User: The target is an ArsR family transcriptional regulator from Actinomycetes.

Target sequence: MSQPTATDPPLTATRAVDDPRTLRALAHPLRMSLLGALRVEGPSTASRLADRLGESSGSTSYHLRQLAAAGFVEEVEGEGTGRERWWRALHRSTSWDEAELATRPGGRELAGELAARTVAQQRRMLAAHAAERDGLDDDWRVASSLNDVGLRLGPEDARELADELMAVLARWRDTREDPDQPVVHVLVDLFPLRAYPL

Starting binder sequence: MLDEESEEEIEELAEEALKELGFTEEEIEEFLKDFREFMRYAKEDGDDFEDPEEFMEILKDLFFAKFDDQFDDDGDFEEFFLLLLK

In silico complex, binder last:
């Protein structure tokens, strides 16, 4: 079946990537930030994103084109009479097999860079929520939560739990999404923690 | 493909082209500042722009990011680009 038109974004849940060159495009902190902004806020231009990032429009355009070459974003028709290029994200999220990546030349270093960028992005999102939570209306205060749970599981059970959680998110995306609502950001991180960090 | 000498030559040609098109010194300085920042990130990536159309498309983006509301068509960018190629 053919893909939807450029005006109907294919908002699939996750793009699984196994190509290190593609992942290197994402490992850059400015590119990960640009992609995140497009995923949450919808289509935008290099100038608008540059203003948000404190970067130049040329630098931002360069990074957007690198993301496009790697298949993370694409150009779309803009609104109004402006001549500036508009960009949109293609996917809700990106995944990769860290163990497989680590077997490739330079892959261990790349996996570490990706992990560091992902943690930094998550920290920024959580900090933004913490700063804005007093301004949420009552409905959003009730709906919002910050939680963590420790479970004693083996690696196979942890993998199965992760799959089940992602399947729940996919069902809600496929049956309940409303483009007139804000993005509800859901973080799902599973990892062993052998010693509590003090 | 693009090295330090080529970058400087392109920058000088872009300045000349923008002057011929009637842009102010301030507008030209802002464009060149943006161009240098873009080139810095390209060098960090090791990008040599084997496909010159990719380089042209970035220049087009930069041009209209600075000058979009001053023109109604692509003609001014095409003229700029032709001057740059001389």
């Amino acid at each position: 079946m053919s893909q939807p038109t450029a005006t109907d974004p294919p908002l699939t849940a996750t793009r699984a990537v196994d190509d290190p060159r593609t992942l290197r495009a994402l490992a850059h902190p400015l590119r990960m930030s640009l992609l995140g902004a497009l995923r949450v806020e919808g289509p935008s231009t290099a100038s608008r994103l540059a203003d948000r990032l404190g970067e130049s429009s040329g630098s931002t355009s360069y990074h957007l084109r690198q993301l496009a070459a790697a298949g993370f974003v694409e150009e779309v028709e803009g609104e109004g009479t402006g001549r500036e290029r508009w960009w949109r994200a293609l996917h809700r999220s990106t995944s990769w097999d860290e163990a497989e990546l680590a077997t490739r030349p330079g892959g261990r270093e790349l996996a570490g860079e990706l992990a560091a960028r992902t943690v930094a992005q998550q920290r920024r999102m959580l900090a933004a929520h913490a700063a804005e939570r007093d301004g949420l209306d009552d409905d959003w205060r009730v709906a919002s939560s910050l939680n963590d749970v420790g479970l004693r599981l083996g690696p196979e059970d942890a993998r199965e739990l992760a799959d089940e959680l992602m399947a729940v998110l996919a069902r809600w995306r496929d049956t309940r999404e409303d483009p007139d609502q804000p993005v509800v950001h859901v973080l799902v991180d599973l990892f062993p923690l052998r010693a509590y960090p003090l | 493909m693009l090295d330090e000498e080529s970058e400087e030559e392109i920058e000088e040609l872009a300045e000349e082209a923008l002057k011929e098109l009637g842009f102010t010194e301030e507008e030209i300085e802002e464009f060149l500042k943006d161009f240098r920042e873009f080139m810095r990130y390209a060098k960090e990536d090791g990008d040599d722009f084997e496909d010159p159309e990719e380089f042209m498309e970035i220049l087009k983006d930069l041009f209209f990011a600075k000058f979009d509301d001053q023109f109604d068509d692509d003609g001014d960018f095409e003229e700029f680009f032709l001057l740059l190629l001389k």

Expert: All structures and effects on binding described here are computed predictions, not laboratory measurements.

User: Are E57R, D61W and D73E together expected to increase the binder's affinity for the target?

Expert: No; a large decrease is expected, with no reliable binding pose. In the binder's helix 3, E57 and D61 both form salt bridges with target R85. Arginine reverses one charge and tryptophan removes the other, which probably undoes that pairing.

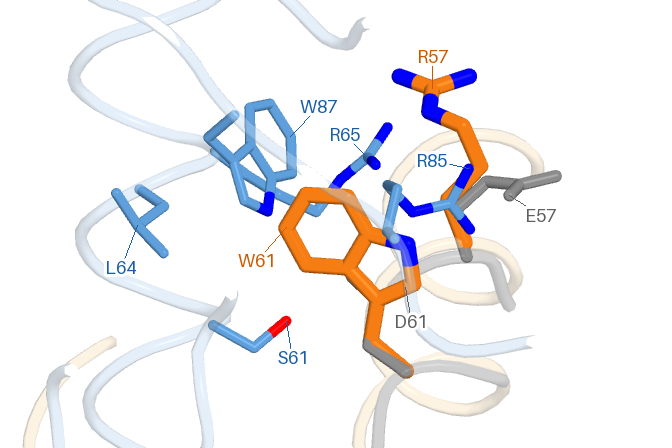
D61W and E57R overlaid on the earlier pose near target S61, R65 and R85, with old side chains gray, new ones orange and target residues blue. Only one of the repeated predictions is pictured each time, with dashes for its possible hydrogen bonds; only those that persist from model to model count as bonds in the text.

User: Does the D34N, F49Q, K60V variant bind more tightly than the best design so far?

Expert: No; predicted binding is weaker, and the pose is uncertain. Binder D34 and K60 only graze the target, but loop residue F49 rests against target Y62. Glutamine may replace that aromatic surface poorly.

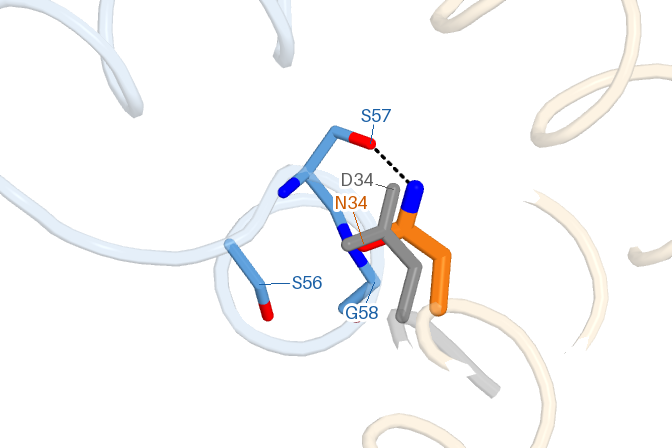
D34N beside target S56, S57 and G58.

User: Tell me whether the D34Y, I58Y, K60E variant gains or loses affinity.

Expert: It loses a great deal of predicted affinity and has no dependable pose. Binder I58 lies against target R65, and D34 sits near target S56 to G58. Bulky tyrosines could crowd either spot.

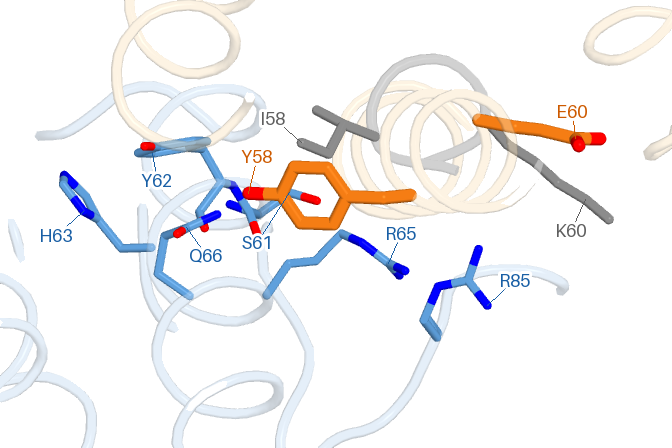
I58Y and K60E overlaid on the earlier pose near target Y62, R65 and R85.

User: Are Y41Q, A42V and D61S expected to increase affinity?

Expert: No; a decrease is expected, with the placement unresolved. Y41, in the binder's helix 2, touches target H28, L30, S59, Y62 and H63 and hydrogen-bonds to E55. Glutamine is unlikely to cover that patch, and serine gives up binder D61's salt bridge.

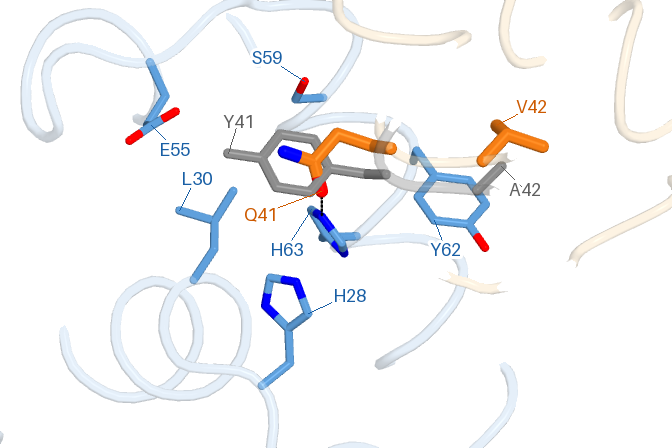
Y41Q and A42V near target H28, E55, Y62 and H63.

User: Does the Y41R, K60Y variant bind more tightly?

Expert: No; modelled binding is much weaker, without a trustworthy pose. Binder K60 is peripheral, so the likelier cause is exchanging Y41's well-fitted ring for a flexible, charged chain.

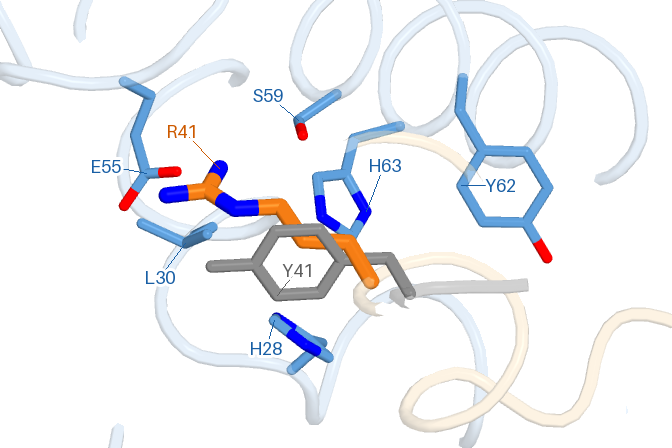
Y41R overlaid on the earlier pose near target L30, E55, Y62 and H63.

User: Does the F64Q, D68N, D73E variant gain or lose affinity?

Expert: Neither; predicted affinity is about unchanged. Binder position 64 loosens from target R83, position 68 loses its hydrogen bond to that residue's backbone, and D74 loses its salt bridge. Binder E73 now leans on target R83 and D34 hydrogen-bonds to target S56, perhaps compensating.

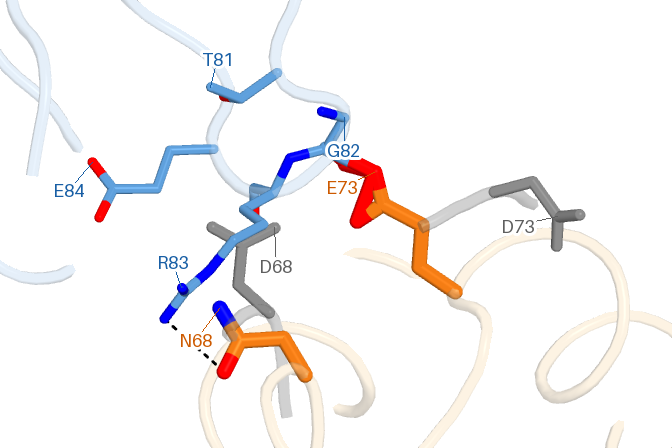
D68N and D73E beside target G82, R83 and E84.

User: Are D34L and D73Q expected to increase affinity?

Expert: No; a large decrease is expected, and no convincing pose emerges. Both aspartates only brush the target, so their contacts don't explain it. Losing negative charge near an arginine-rich surface may contribute.

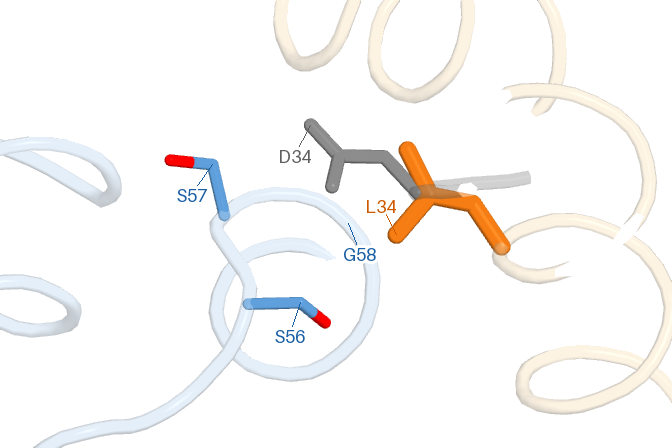
D34L beside target S56, S57 and G58.

User: Does the F38M, D61I, D68R variant bind more tightly?

Expert: No; predicted binding is far weaker, with no settled pose. The binder gives up F38's ring against target G58 and Y62, and D61's salt bridge to target R85. Arginine at 68 also puts a positive charge beside target R83. Any of these could hurt.

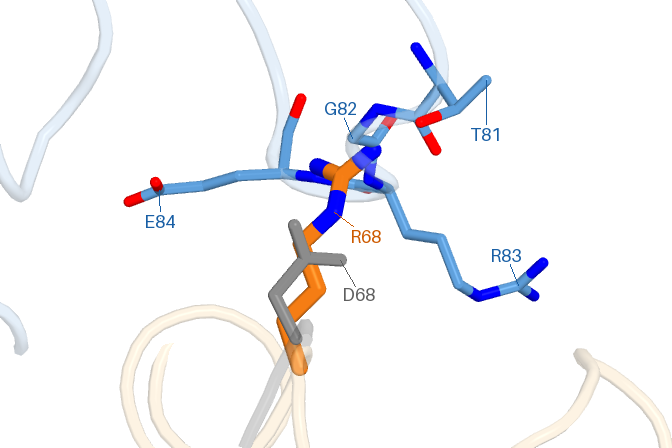
D68R overlaid on the earlier pose near target G82, R83 and E84.

User: Tell me whether E37K, K60R and D74N gain or lose affinity.

Expert: Neither; computed affinity stays about level. Binder position 37 trades contacts with target S56 and S59 for a salt bridge to E55. That may offset binder N74 letting go of target R83, and R60 sitting near the like-charged target R85.

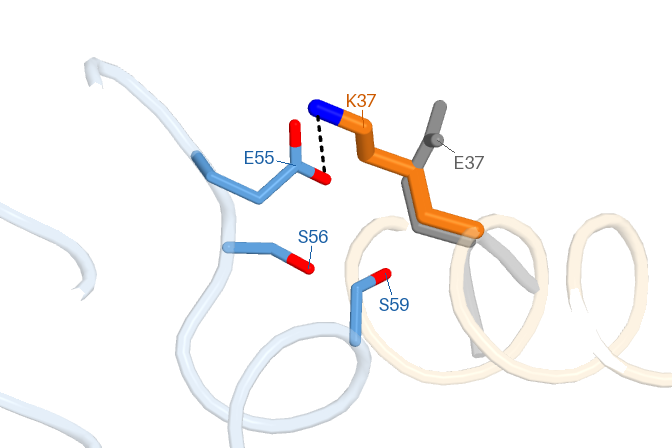
E37K near target E55, S56 and S59.

User: Are F38Q, Y41W and F64R expected to increase affinity?

Expert: No; a steep decrease is expected, and the pose is unreliable. The binder's F38 and Y41 both meet target Y62, so one ring vanishes there while the other grows, plausibly spoiling the fit. Binder R64 could also repel target R83.

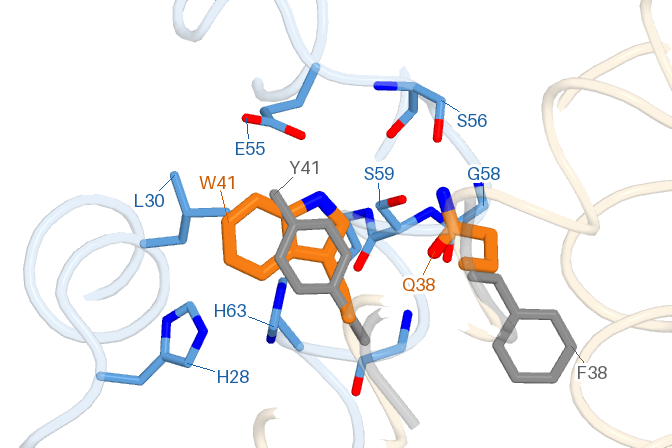
Y41W and F38Q overlaid on the earlier pose near target G58, S59, Y62 and H63.

User: Does the D34M, E37M variant bind more tightly?

Expert: No; predicted binding is much weaker, with no clear placement. These helix 2 positions face the target's small, largely polar residues from S56 to S59, which probably suit hydrogen-bonding side chains better than methionines.

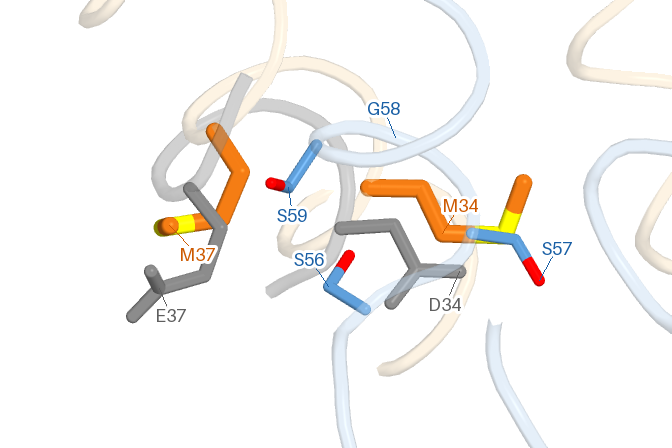
D34M and E37M beside target S56, S57, G58 and S59.

User: Does the E37T, D45V, F64E variant gain or lose affinity?

Expert: It loses heavily in the prediction and lacks a credible pose. Binder D45 forms a salt bridge with target R31 and a hydrogen bond with Y62, and valine can do neither. Removing binder F64's ring from target R83 may add to the loss.

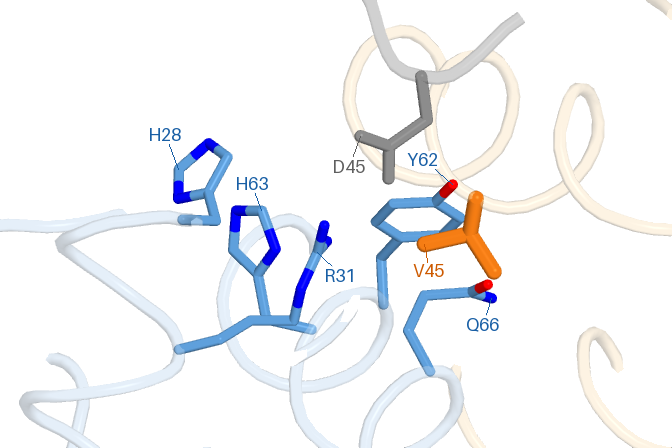
D45V overlaid on the earlier pose near target R31 and Y62.

User: Are F38Y and F71I expected to increase affinity?

Expert: Yes, a large increase is expected, making this the best design so far. Binder Y38 keeps the ring against target G58 and Y62 and now reaches S61 and R65, polar neighbors that suit a hydroxyl. In the binder's loop, position 71 goes from grazing target R83 to hydrogen-bonding it through the backbone. Binder D34 and E37 also settle against target G58. The two substitutions' shares can't be separated.

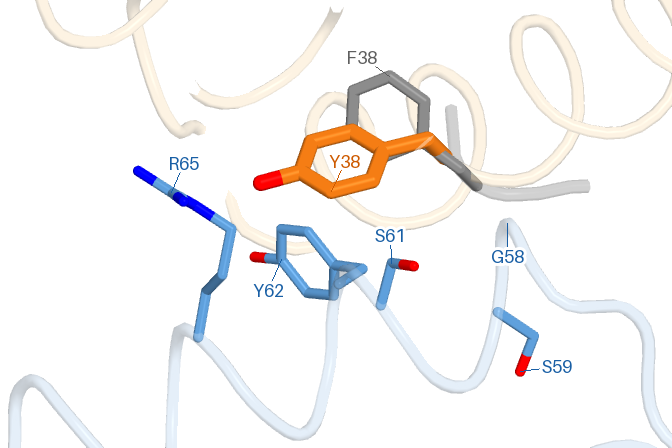
F38Y among target G58, S61, Y62 and R65.

User: Does adding D47V, D72K and F81V make it bind more tightly?

Expert: No, predicted binding is essentially unchanged, so these are not kept. Binder V47 gives up hydrogen bonds to target Y62 and Q66 but still touches Y62. Binder position 72 holds target R83 through its backbone, which lysine preserves, and position 81 makes no lasting contact.

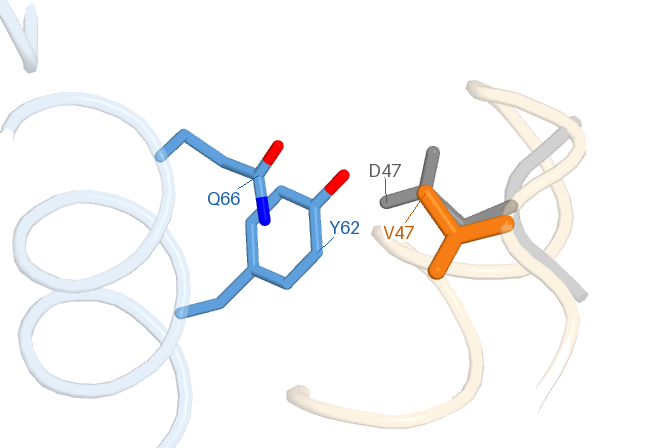
D47V beside target Y62 and Q66.

User: Tell me whether the E37D, D45E, D72K variant gains or loses affinity.

Expert: It gains predicted affinity and becomes the best design so far. The shorter binder D37 adds a hydrogen bond to target S56. The longer E45 keeps its hold on target Y62 and restores the R31 salt bridge, which the previous best lacked. Binder K72's contact is unchanged, so the adjusted reach of the acids is the likelier explanation.

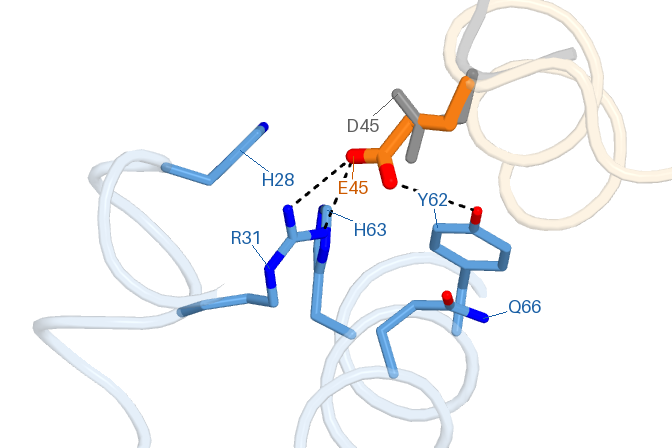
D45E near target R31 and Y62.

User: Are Y38W, F64W and D68H expected to increase affinity?

Expert: No; a large decrease is expected. Binder W38 no longer meets target R65, and D37 leaves target G58. Binder H68 loses aspartate's contacts with target G82 and R83, including the hydrogen bond. W64 keeps phenylalanine's partners, so the trouble probably lies at 38 or 68.

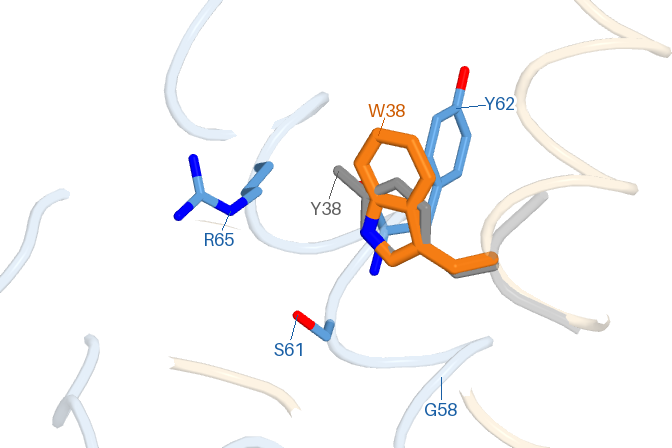
Y38W among target G58, S61, Y62 and R65.

User: Does the D47V, E57D, Q70K variant bind more tightly than the best design so far?

Expert: Yes, it is predicted to bind more tightly, and all three substitutions carry forward. Binder E57 paired only with target R85, whereas D57 bridges both R65 and R85. That seems the likeliest source of the gain, since binder V47 again sheds hydrogen bonds and K70 has no stable target contact.

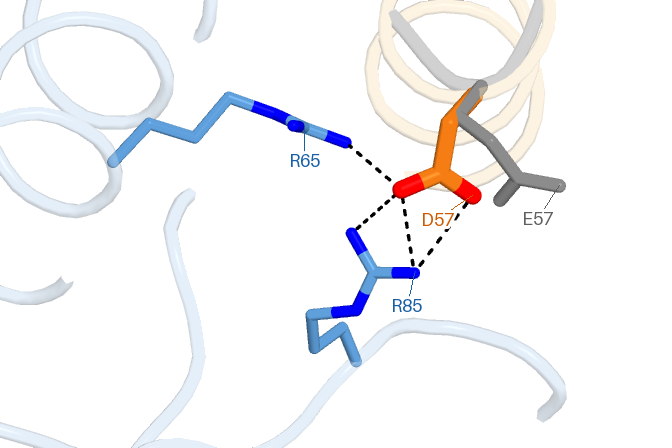
E57D with target R65 and R85.

User: Does the D34E, D37N, D74H variant gain or lose affinity?

Expert: It loses much of its predicted affinity. Binder E34 and N37 still hydrogen-bond to the target's S56 to G58 stretch but no longer nestle against it. Binder H74 loses the salt bridge to target R83. Since D74N lost that in a design that held level, the looser fit or reduced negative charge may matter too.

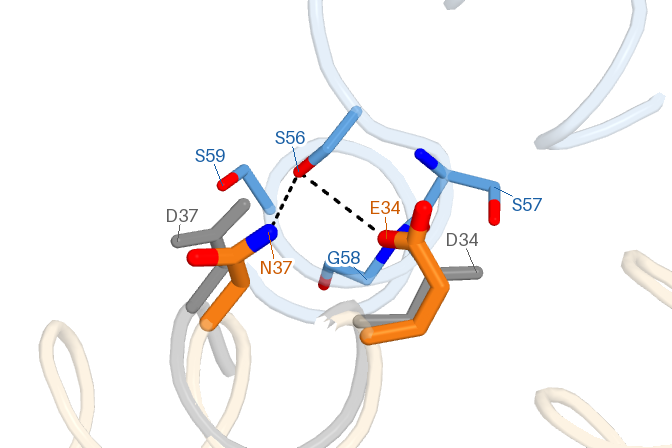
D34E and D37N beside target S56, S57 and G58.

User: Which design is best overall?

Expert: The one carrying E37D, F38Y, D45E, D47V, E57D, Q70K, F71I and D72K. It is predicted to bind far better than the start, with a confidently modelled interface.

Final sequence: MLDEESEEEIEELAEEALKELGFTEEEIEEFLKDFRDYMRYAKEEGVDFEDPEEFMDILKDLFFAKFDDKIKDDGDFEEFFLLLLK

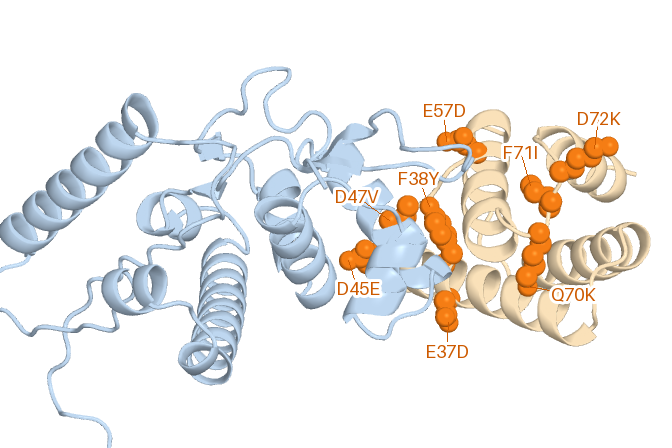
The final complex, with the target pale blue, the binder pale orange and side chains that differ from the start as orange spheres.

User: What does this target want from a binder?

Expert: The predictions favor enclosing target Y62 with binder tyrosines at 38 and 41, supported by A42 and V47. Around that center, they favor acids of suitable length: binder E45 for target R31, D57 and D61 for target R65 and R85, and D68 and D74 for target R83. Binder I58 and F64 provide nonpolar surface against target R65 and R83, while short aspartates at 34 and 37 suit the target's S56 to G58 stretch.

They disfavor tryptophan or nonaromatic residues at binder 38 and 41, replacing D34 or D61, and positive charge at 57 or 68. Binder positions 47, 72 and the contacts around target R83 show some tolerance. Because every design changes several residues at once, these preferences remain inferences.